Scientist: The target is an HMA domain-containing protein from Leisingera sp. ANG-M7: MSIVGWRPGVRTIDLINKVKDLKSCRLGVAKREVDLLLASGDFQIGFEIDADDWEEVVRELNSIGVDVEISEGN

The starting antibody Fv, numbered sequentially along each chain, is: VH: EVQLVESGPALVKPTQTLTLTCSFSGFSVSDSRVSVSWIRQPPGKALEWLALIANVDGNDYITYSSSLKTRLTISKDTSKSQVVLTMTNMDPVDTATYYCARSYAEGENGRVGMDLWGRGTLVTVSS VL: QPVLTQPPSASGTPGQRVTISCSGSSSNIGSNSVSWYQQVPGTAPKLLIYGNSNRLSGVPDRFSGSKSATSASLAISGLQSEDEADYYCAARDSSEDGDYVFGGGTKLTVL

Co-folded model of the target and the binder:
Amino acid sequence: MSIVGWRPGVRTIDLINKVKDLKSCRLGVAKREVDLLLASGDFQIGFEIDADDWEEVVRELNSIGVDVEISEGN
Amino acid sequence: EVQLVESGPALVKPTQTLTLTCSFSGFSVSDSRVSVSWIRQPPGKALEWLALIANVDGNDYITYSSSLKTRLTISKDTSKSQVVLTMTNMDPVDTATYYCARSYAEGENGRVGMDLWGRGTLVTVSS
Amino acid sequence: QPVLTQPPSASGTPGQRVTISCSGSSSNIGSNSVSWYQQVPGTAPKLLIYGNSNRLSGVPDRFSGSKSATSASLAISGLQSEDEADYYCAARDSSEDGDYVFGGGTKLTVL
Repeated sequence: MSIVGWRPGVRTIDLINKVKDLKSCRLGVAKREVDLLLASGDFQIGFEIDADDWEEVVRELNSIGVDVEISEGN
Repeated sequence: EVQLVESGPALVKPTQTLTLTCSFSGFSVSDSRVSVSWIRQPPGKALEWLALIANVDGNDYITYSSSLKTRLTISKDTSKSQVVLTMTNMDPVDTATYYCARSYAEGENGRVGMDLWGRGTLVTVSS
Repeated sequence: QPVLTQPPSASGTPGQRVTISCSGSSSNIGSNSVSWYQQVPGTAPKLLIYGNSNRLSGVPDRFSGSKSATSASLAISGLQSEDEADYYCAARDSSEDGDYVFGGGTKLTVL
């Protein structure tokens, strides 16, 4: 699963915290990736997700104001 | 009309600091949809990205090429519609055409790549 | 050496289809979107394709881009003499610095 874009009104702090949790990374890493996503259109935030959880995660990310794509077999 | 123009010295001596200015019109670097990058191209060689500056949440976001980051500083002056790149300790291998370029987010598709480039400015590093 | 590998040259005759490959890694093309730039000798690069396959407004539909795994391809159908140029692929790398990486470029000759 990858965060591939953002919409006006994206809740940046919520996104940073969600990325930190999804990737199990340090806050500084999550902030750097979110900042690059917001600063450029050619960066994507990729993470692995349990097949049972993906629909809820998509809804959460969409509500925060970002677009996601689901990739299979990577 | 949207335009970017690079300016700076045509000739620099080894060890000197290069300062390049990107002057632009038709957009603002305070716009969260805009980023400005610097790219160089040695004569007859490939393109090399140097740096990016953007506005993220009302603050400057800056990133540099990992191989050159200790030599580079990028800044912006929104009131003058300018972005400035400084590169320290110039060497003959840094001889290249230097470009500034804009990336712009458009609607729901996110940013379009570097959709607008300046004409470039040749910088020769020679003693 | 460039992070993204392209053939140094390609050629075709008018009306043919030509493809230009771009090979990267999981941290760049595998994770991030690919752009393609055209550079006519003596001029600045121009963006053709962004987001793997989206044509910039004004780019003829005979230019198309695609991506599979860690590789990308630019295809030019109905080749024309004005297509003679250098072509660069590019992608963001997911490294800590977020480097934007270009391919080494492909010189396309129209015979």

Colleague: All structures and binding outcomes here are computational predictions, not measurements.

Scientist: The first step is heavy S35->E + light S33->K. The heavy serine grazes target A39, and the light one grazes target G41, D42 and Q44. What happens?

Colleague: Predicted binding is greatly reduced, with no reliable pose, so the starting design stays. Long, charged side chains may not fit where these serines sit.

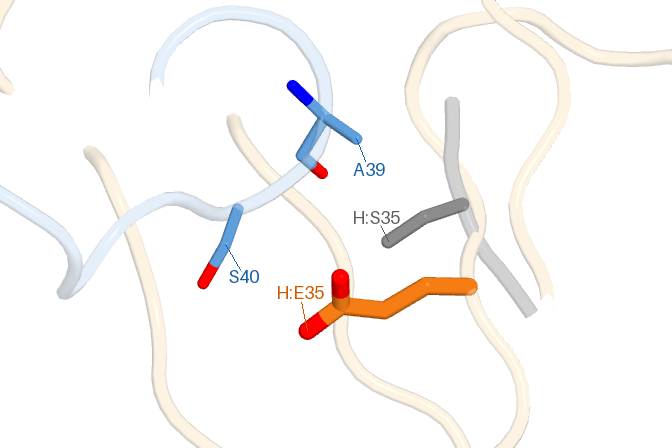
Heavy S35->E near target A39 and S40, with the old side chain gray, the new one orange and target residues blue. Only one of the repeated predictions is pictured each time, with dashes for its possible hydrogen bonds; only those that persist from model to model count as bonds in the text.

Scientist: What about heavy S35->T + light R92->A? That CDR-L3 arginine lies against target L36, D42 and F43, forming a salt bridge with D42.

Colleague: It underperforms badly in silico and cannot be placed confidently. Losing the salt bridge is a plausible cause, though the threonine may contribute.

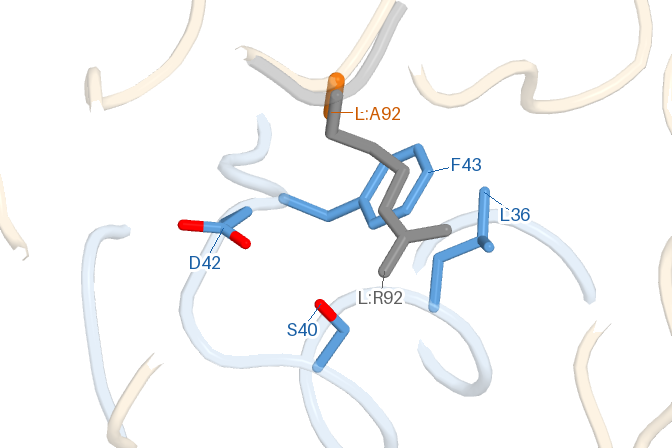
Light R92->A with target L36, S40, D42 and F43.

Scientist: Next is heavy A105->P + heavy V112->A + light G98->A. Neither CDR-H3 residue has a steady contact, and the glycine brushes target L36.

Colleague: Predicted binding is greatly improved, making this the best design so far. The pose shifts: heavy A112 forms a backbone hydrogen bond with target G41, and heavy N109 and G110 pair with the backbone of target W6. Heavy R33 rests on that tryptophan, and light A98 on target L36. The proline makes no steady contact here but may help shape the loop; no single edit can take the credit.

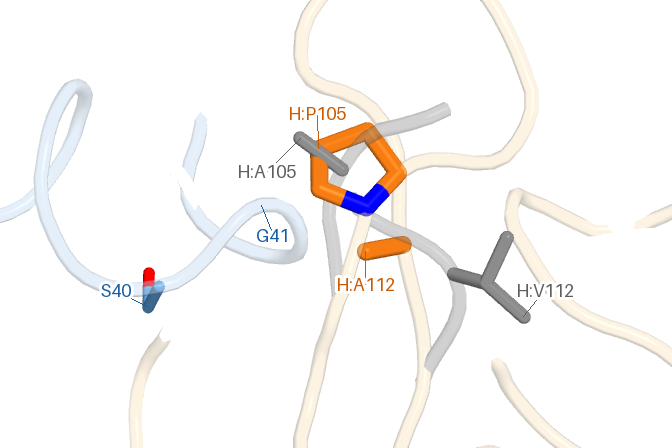
Heavy V112->A + heavy A105->P beside target S40 and G41.

Scientist: From there, how does heavy P105->A + heavy M114->F + light A98->G fare? Of these, only the alanine has a steady contact, with target L36.

Colleague: Predicted binding is sharply reduced. The glycine only skims target R32 and L36, and heavy R33, N109 and G110 lose their contacts with target W6. Heavy A112 alone seems insufficient to hold that arrangement, although the added phenylalanine clouds the comparison.

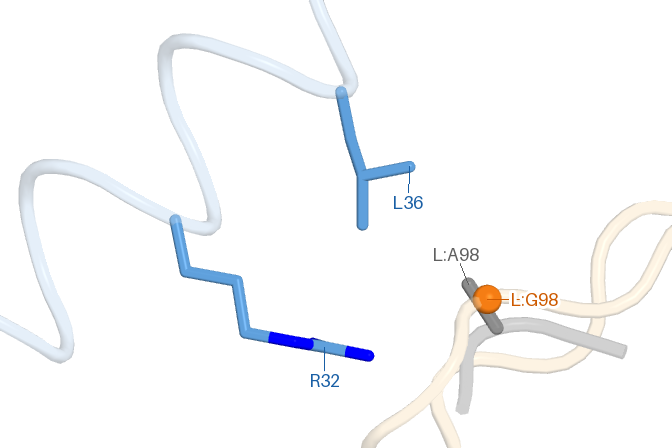
Light A98->G near target R32 and L36.

Scientist: Consider heavy R33->D + light S31->H + light A98->W. The arginine rests on target W6, the serine grazes target Q44, and the alanine meets target L36.

Colleague: This underperforms severely in silico, without a dependable pose. Tryptophan may overfill the alanine's space, and aspartate probably cannot cover a ring as the long arginine does.

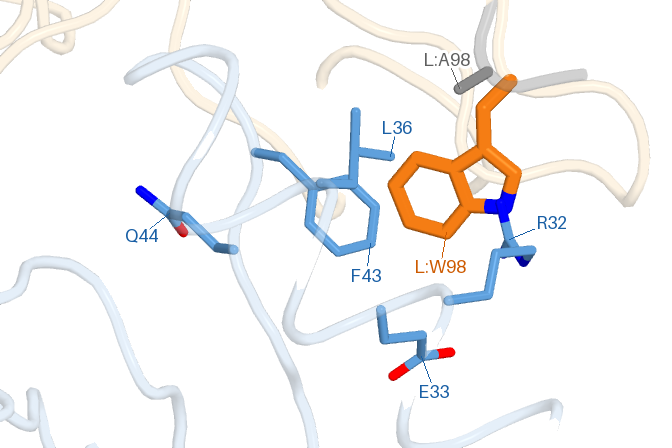
Light A98->W laid onto the earlier pose, with target R32, E33, L36, F43 and Q44.

Scientist: And heavy G110->W + heavy R111->I + light E96->F? The glycine bonds to target W6's backbone, the arginine contacts target V4 and E69, and the glutamate's backbone bonds to target R32.

Colleague: Predicted binding is much reduced. In a shifted pose, the tryptophan lies on target G41, while the other new residues find no steady partner. The backbone bonds to target W6, G41 and D42 disappear, suggesting that hydrophobic bulk is a poor substitute for this pairing.

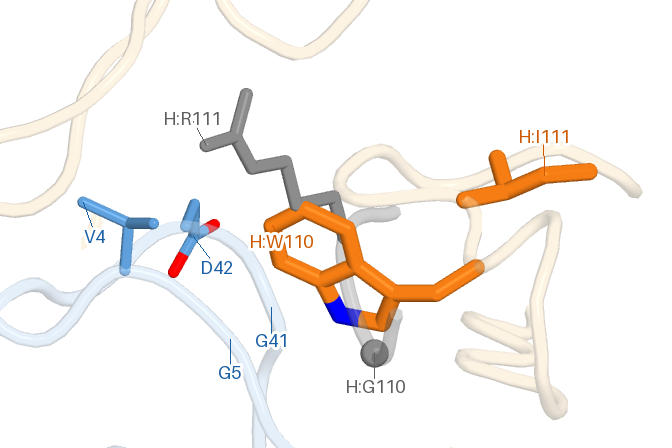
Heavy G110->W + heavy R111->I with target V4, G5, G41 and D42, the old binder laid onto the new pose.

Scientist: What of heavy D57->A + light R92->Y + light Y100->G? The aspartate touches target T12, and both light residues contact target D42, the arginine through its salt bridge.

Colleague: It underperforms by a wide margin in silico, and no trustworthy pose emerges. Removing both charge pairing and packing around target D42 is a likely reason.

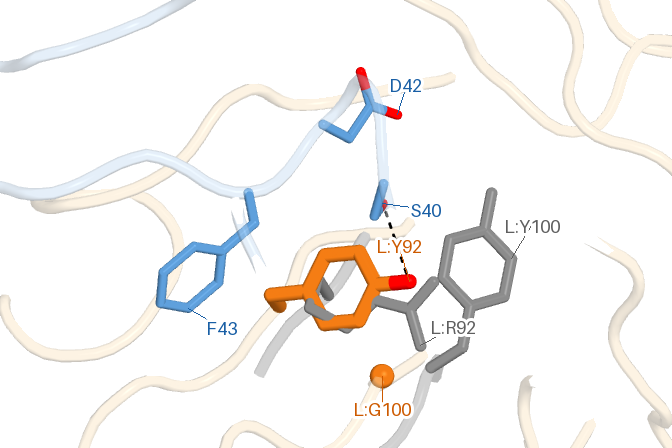
Light R92->Y + light Y100->G around target S40, D42 and F43.

Scientist: Now take heavy E108->D + light Y100->L. The glutamate skims target W6, R7 and P8, while the tyrosine leans on target D42.

Colleague: Predicted binding is improved, and both edits carry forward. The aspartate has no steady contact and the leucine only brushes target D42, but heavy S35 gains a hydrogen bond to target A39's backbone. Smaller side chains may let their neighbours settle, though the contacts explain little.

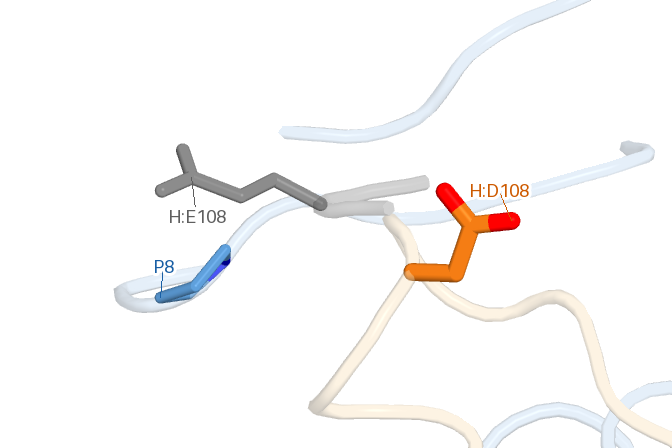
Heavy E108->D near target P8.

Scientist: How about heavy Y61->Q + heavy E106->Y + light N32->H? The CDR-H2 tyrosine covers target helix residues R32, D35 and L36, and the glutamate meets target W6. The asparagine touches target F43 and bonds to target Q44's backbone.

Colleague: That greatly reduces predicted binding. Histidine preserves the asparagine's contacts, but glutamine retains only target D35, and the new tyrosine has no steady partner. Hydrogen bonds from heavy S35 and G110 also go. Poorer hydrophobic cover of the helix may be part of the cost.

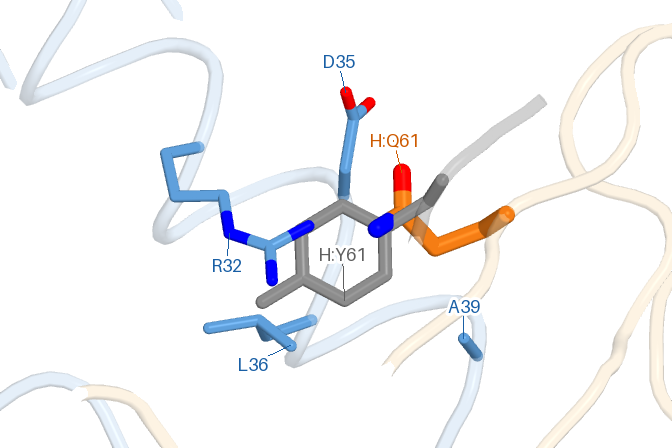
Heavy Y61->Q against target R32, D35, L36 and A39.

Scientist: The next step is heavy A54->P + heavy G110->N + light S94->M. These respectively rest on target A39, bond to target W6 and graze target F43.

Colleague: It underperforms heavily in silico, leaving the pose uncertain. Glycine may allow a turn that other residues strain, or proline may distort CDR-H2.

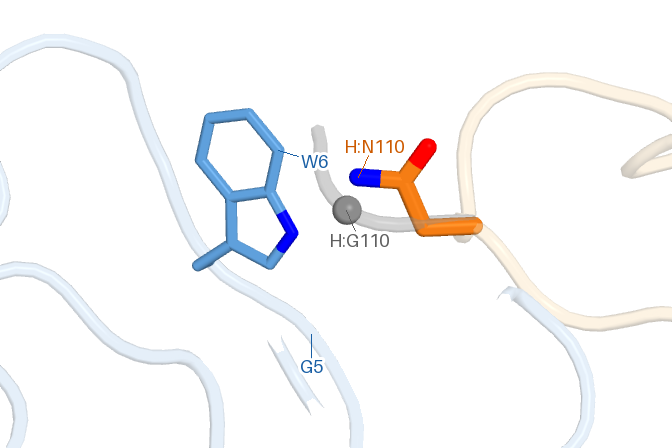
Heavy G110->N beside target G5 and W6.

Scientist: What follows from heavy V29->L + heavy Y61->L + heavy E106->G? The CDR-H1 valine has no steady contact, the tyrosine covers the target helix, and the glutamate meets target W6.

Colleague: This outperforms in silico and becomes the best design so far. Heavy L61 keeps target D35 and L36, and heavy T63 gains a hydrogen bond to target R32, although heavy A54 leaves target A39. Heavy L29 has no steady contact, and the glycine just brushes target W6. Leucine may preserve hydrophobic cover while letting target R32 approach the framework.

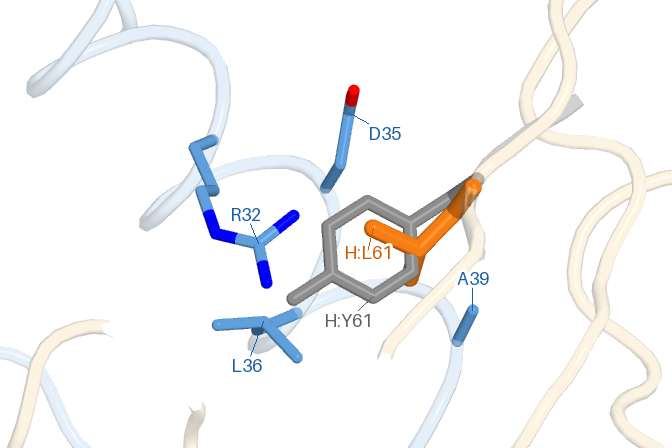
Heavy Y61->L against target R32, D35, L36 and A39.

Scientist: Then comes heavy L61->Y + heavy G106->E + light L56->H. The first two undo the edits beside the target's helix and W6; the CDR-L2 leucine has no steady contact.

Colleague: Predicted binding is reduced. Tyrosine contacts target D35, L36 and A39, but heavy I62 and T63 lose their hydrogen bonds to target R32. That fits the idea of leucine leaving room, without isolating it.

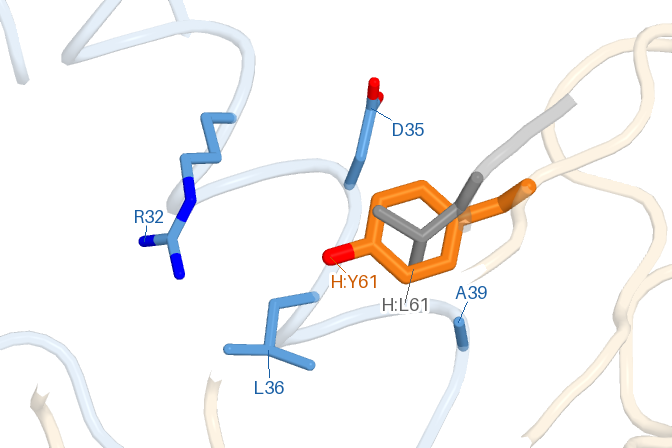
Heavy L61->Y with target R32, D35, L36 and A39.

Scientist: And heavy N109->W + light L100->I? The asparagine pairs backbone to backbone with target W6, and the leucine grazes target D42.

Colleague: Predicted binding is strongly reduced. Tryptophan keeps the backbone bond and adds packing against target W6 and R7. However, heavy P105, which by now lies against target A39, S40 and G41, loses all three. The large ring may draw the loop out of its seat.

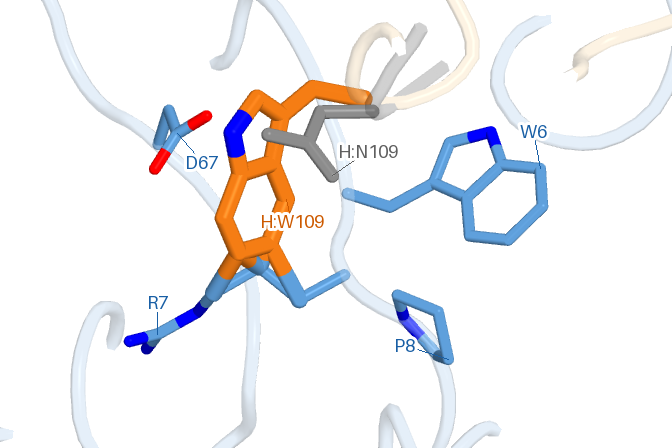
Heavy N109->W among target W6, R7, P8 and D67.

Scientist: What does heavy A112->P + light D93->Y do? The alanine has its backbone bond to target G41, and the aspartate skims target F43.

Colleague: In silico, it greatly underperforms. That bond vanishes, as do the framework bonds to target R32, despite new contacts elsewhere. Proline lacks an amide hydrogen, which could explain the broken pairing. The tyrosine finds no steady contact and may also contribute.

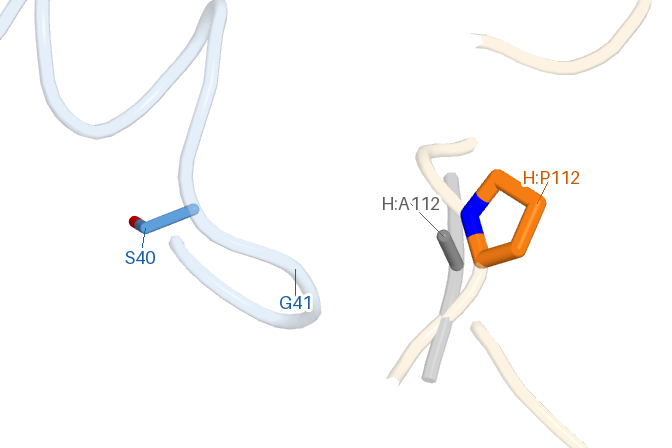
Heavy A112->P beside target S40 and G41.

Scientist: Consider heavy G106->R + light S31->I + light E96->R. The first two lightly touch target W6 and Q44 respectively, and the glutamate's backbone bonds to target R32.

Colleague: Predicted binding is greatly reduced. Neither new arginine finds a steady partner, and isoleucine still only grazes target Q44. Heavy R111 trades its current salt bridge with target D67 for target E69. Positive charge near target R32 may be unfavourable, though light D97 gains a salt bridge there.

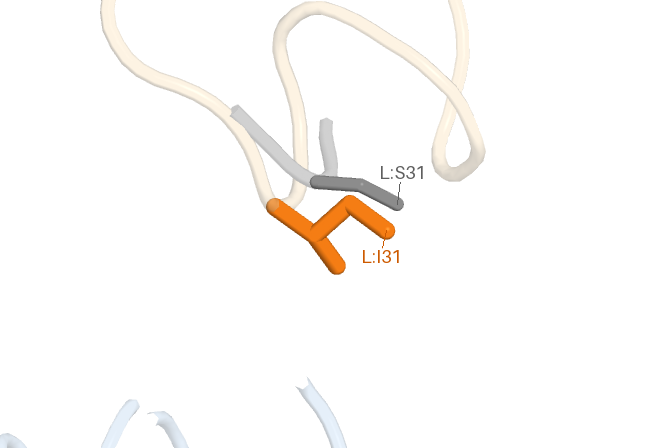
Light S31->I, with no target residue near enough to draw.

Scientist: How does heavy G110->A + light S33->P + light R92->P fare? The glycine and serine pair with the backbones of target W6 and D42 respectively. The arginine bridges to target D42 and touches target F43.

Colleague: It underperforms severely in silico. Light P33 meets target Q44 and light P92 meets target F43, but the salt bridge and both backbone pairings go, along with heavy N109's bond to target W6. The new packing probably cannot repay those polar losses.

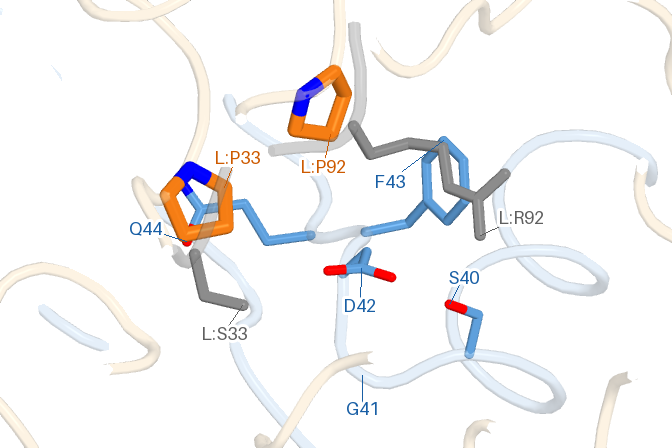
Light R92->P + light S33->P along target S40 through Q44.

Scientist: Which design is best overall?

Colleague: The one carrying heavy V29->L + Y61->L + A105->P + E106->G + E108->D + V112->A and light G98->A + Y100->L. Its modelled interface is confident, and predicted binding is greatly improved over the start: VH: EVQLVESGPALVKPTQTLTLTCSFSGFSLSDSRVSVSWIRQPPGKALEWLALIANVDGNDLITYSSSLKTRLTISKDTSKSQVVLTMTNMDPVDTATYYCARSYPGGDNGRAGMDLWGRGTLVTVSS VL: QPVLTQPPSASGTPGQRVTISCSGSSSNIGSNSVSWYQQVPGTAPKLLIYGNSNRLSGVPDRFSGSKSATSASLAISGLQSEDEADYYCAARDSSEDADLVFGGGTKLTVL

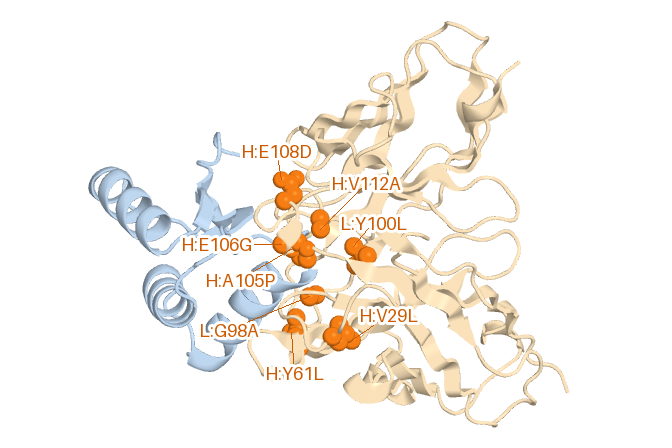
The whole final complex, with the target pale blue, the binder pale orange and changed side chains as orange spheres.

Scientist: So what does this target want from a binder?

Colleague: The predictions favor a CDR-H3 that pairs with exposed backbone: heavy N109 and G110 with target W6, and a small heavy A112 with target G41. Heavy P105 nestles alongside, heavy R33 covers target W6 and L38, and heavy R111 offers positive charge to target D67.

Along target D42 to Q44, they favor light R92 for its salt bridge and small, polar light N32 and S33 for hydrogen bonding. At the target helix, they favor modest hydrophobic residues, heavy V56 and L61 and light A98, leaving target R32 room to bond with heavy I62 and T63.

They disfavor replacing heavy G110 or light R92, placing proline at backbone-pairing positions, and adding bulk at heavy S35, heavy N109 or light A98. Since every step combines edits, each of these preferences remains an inference.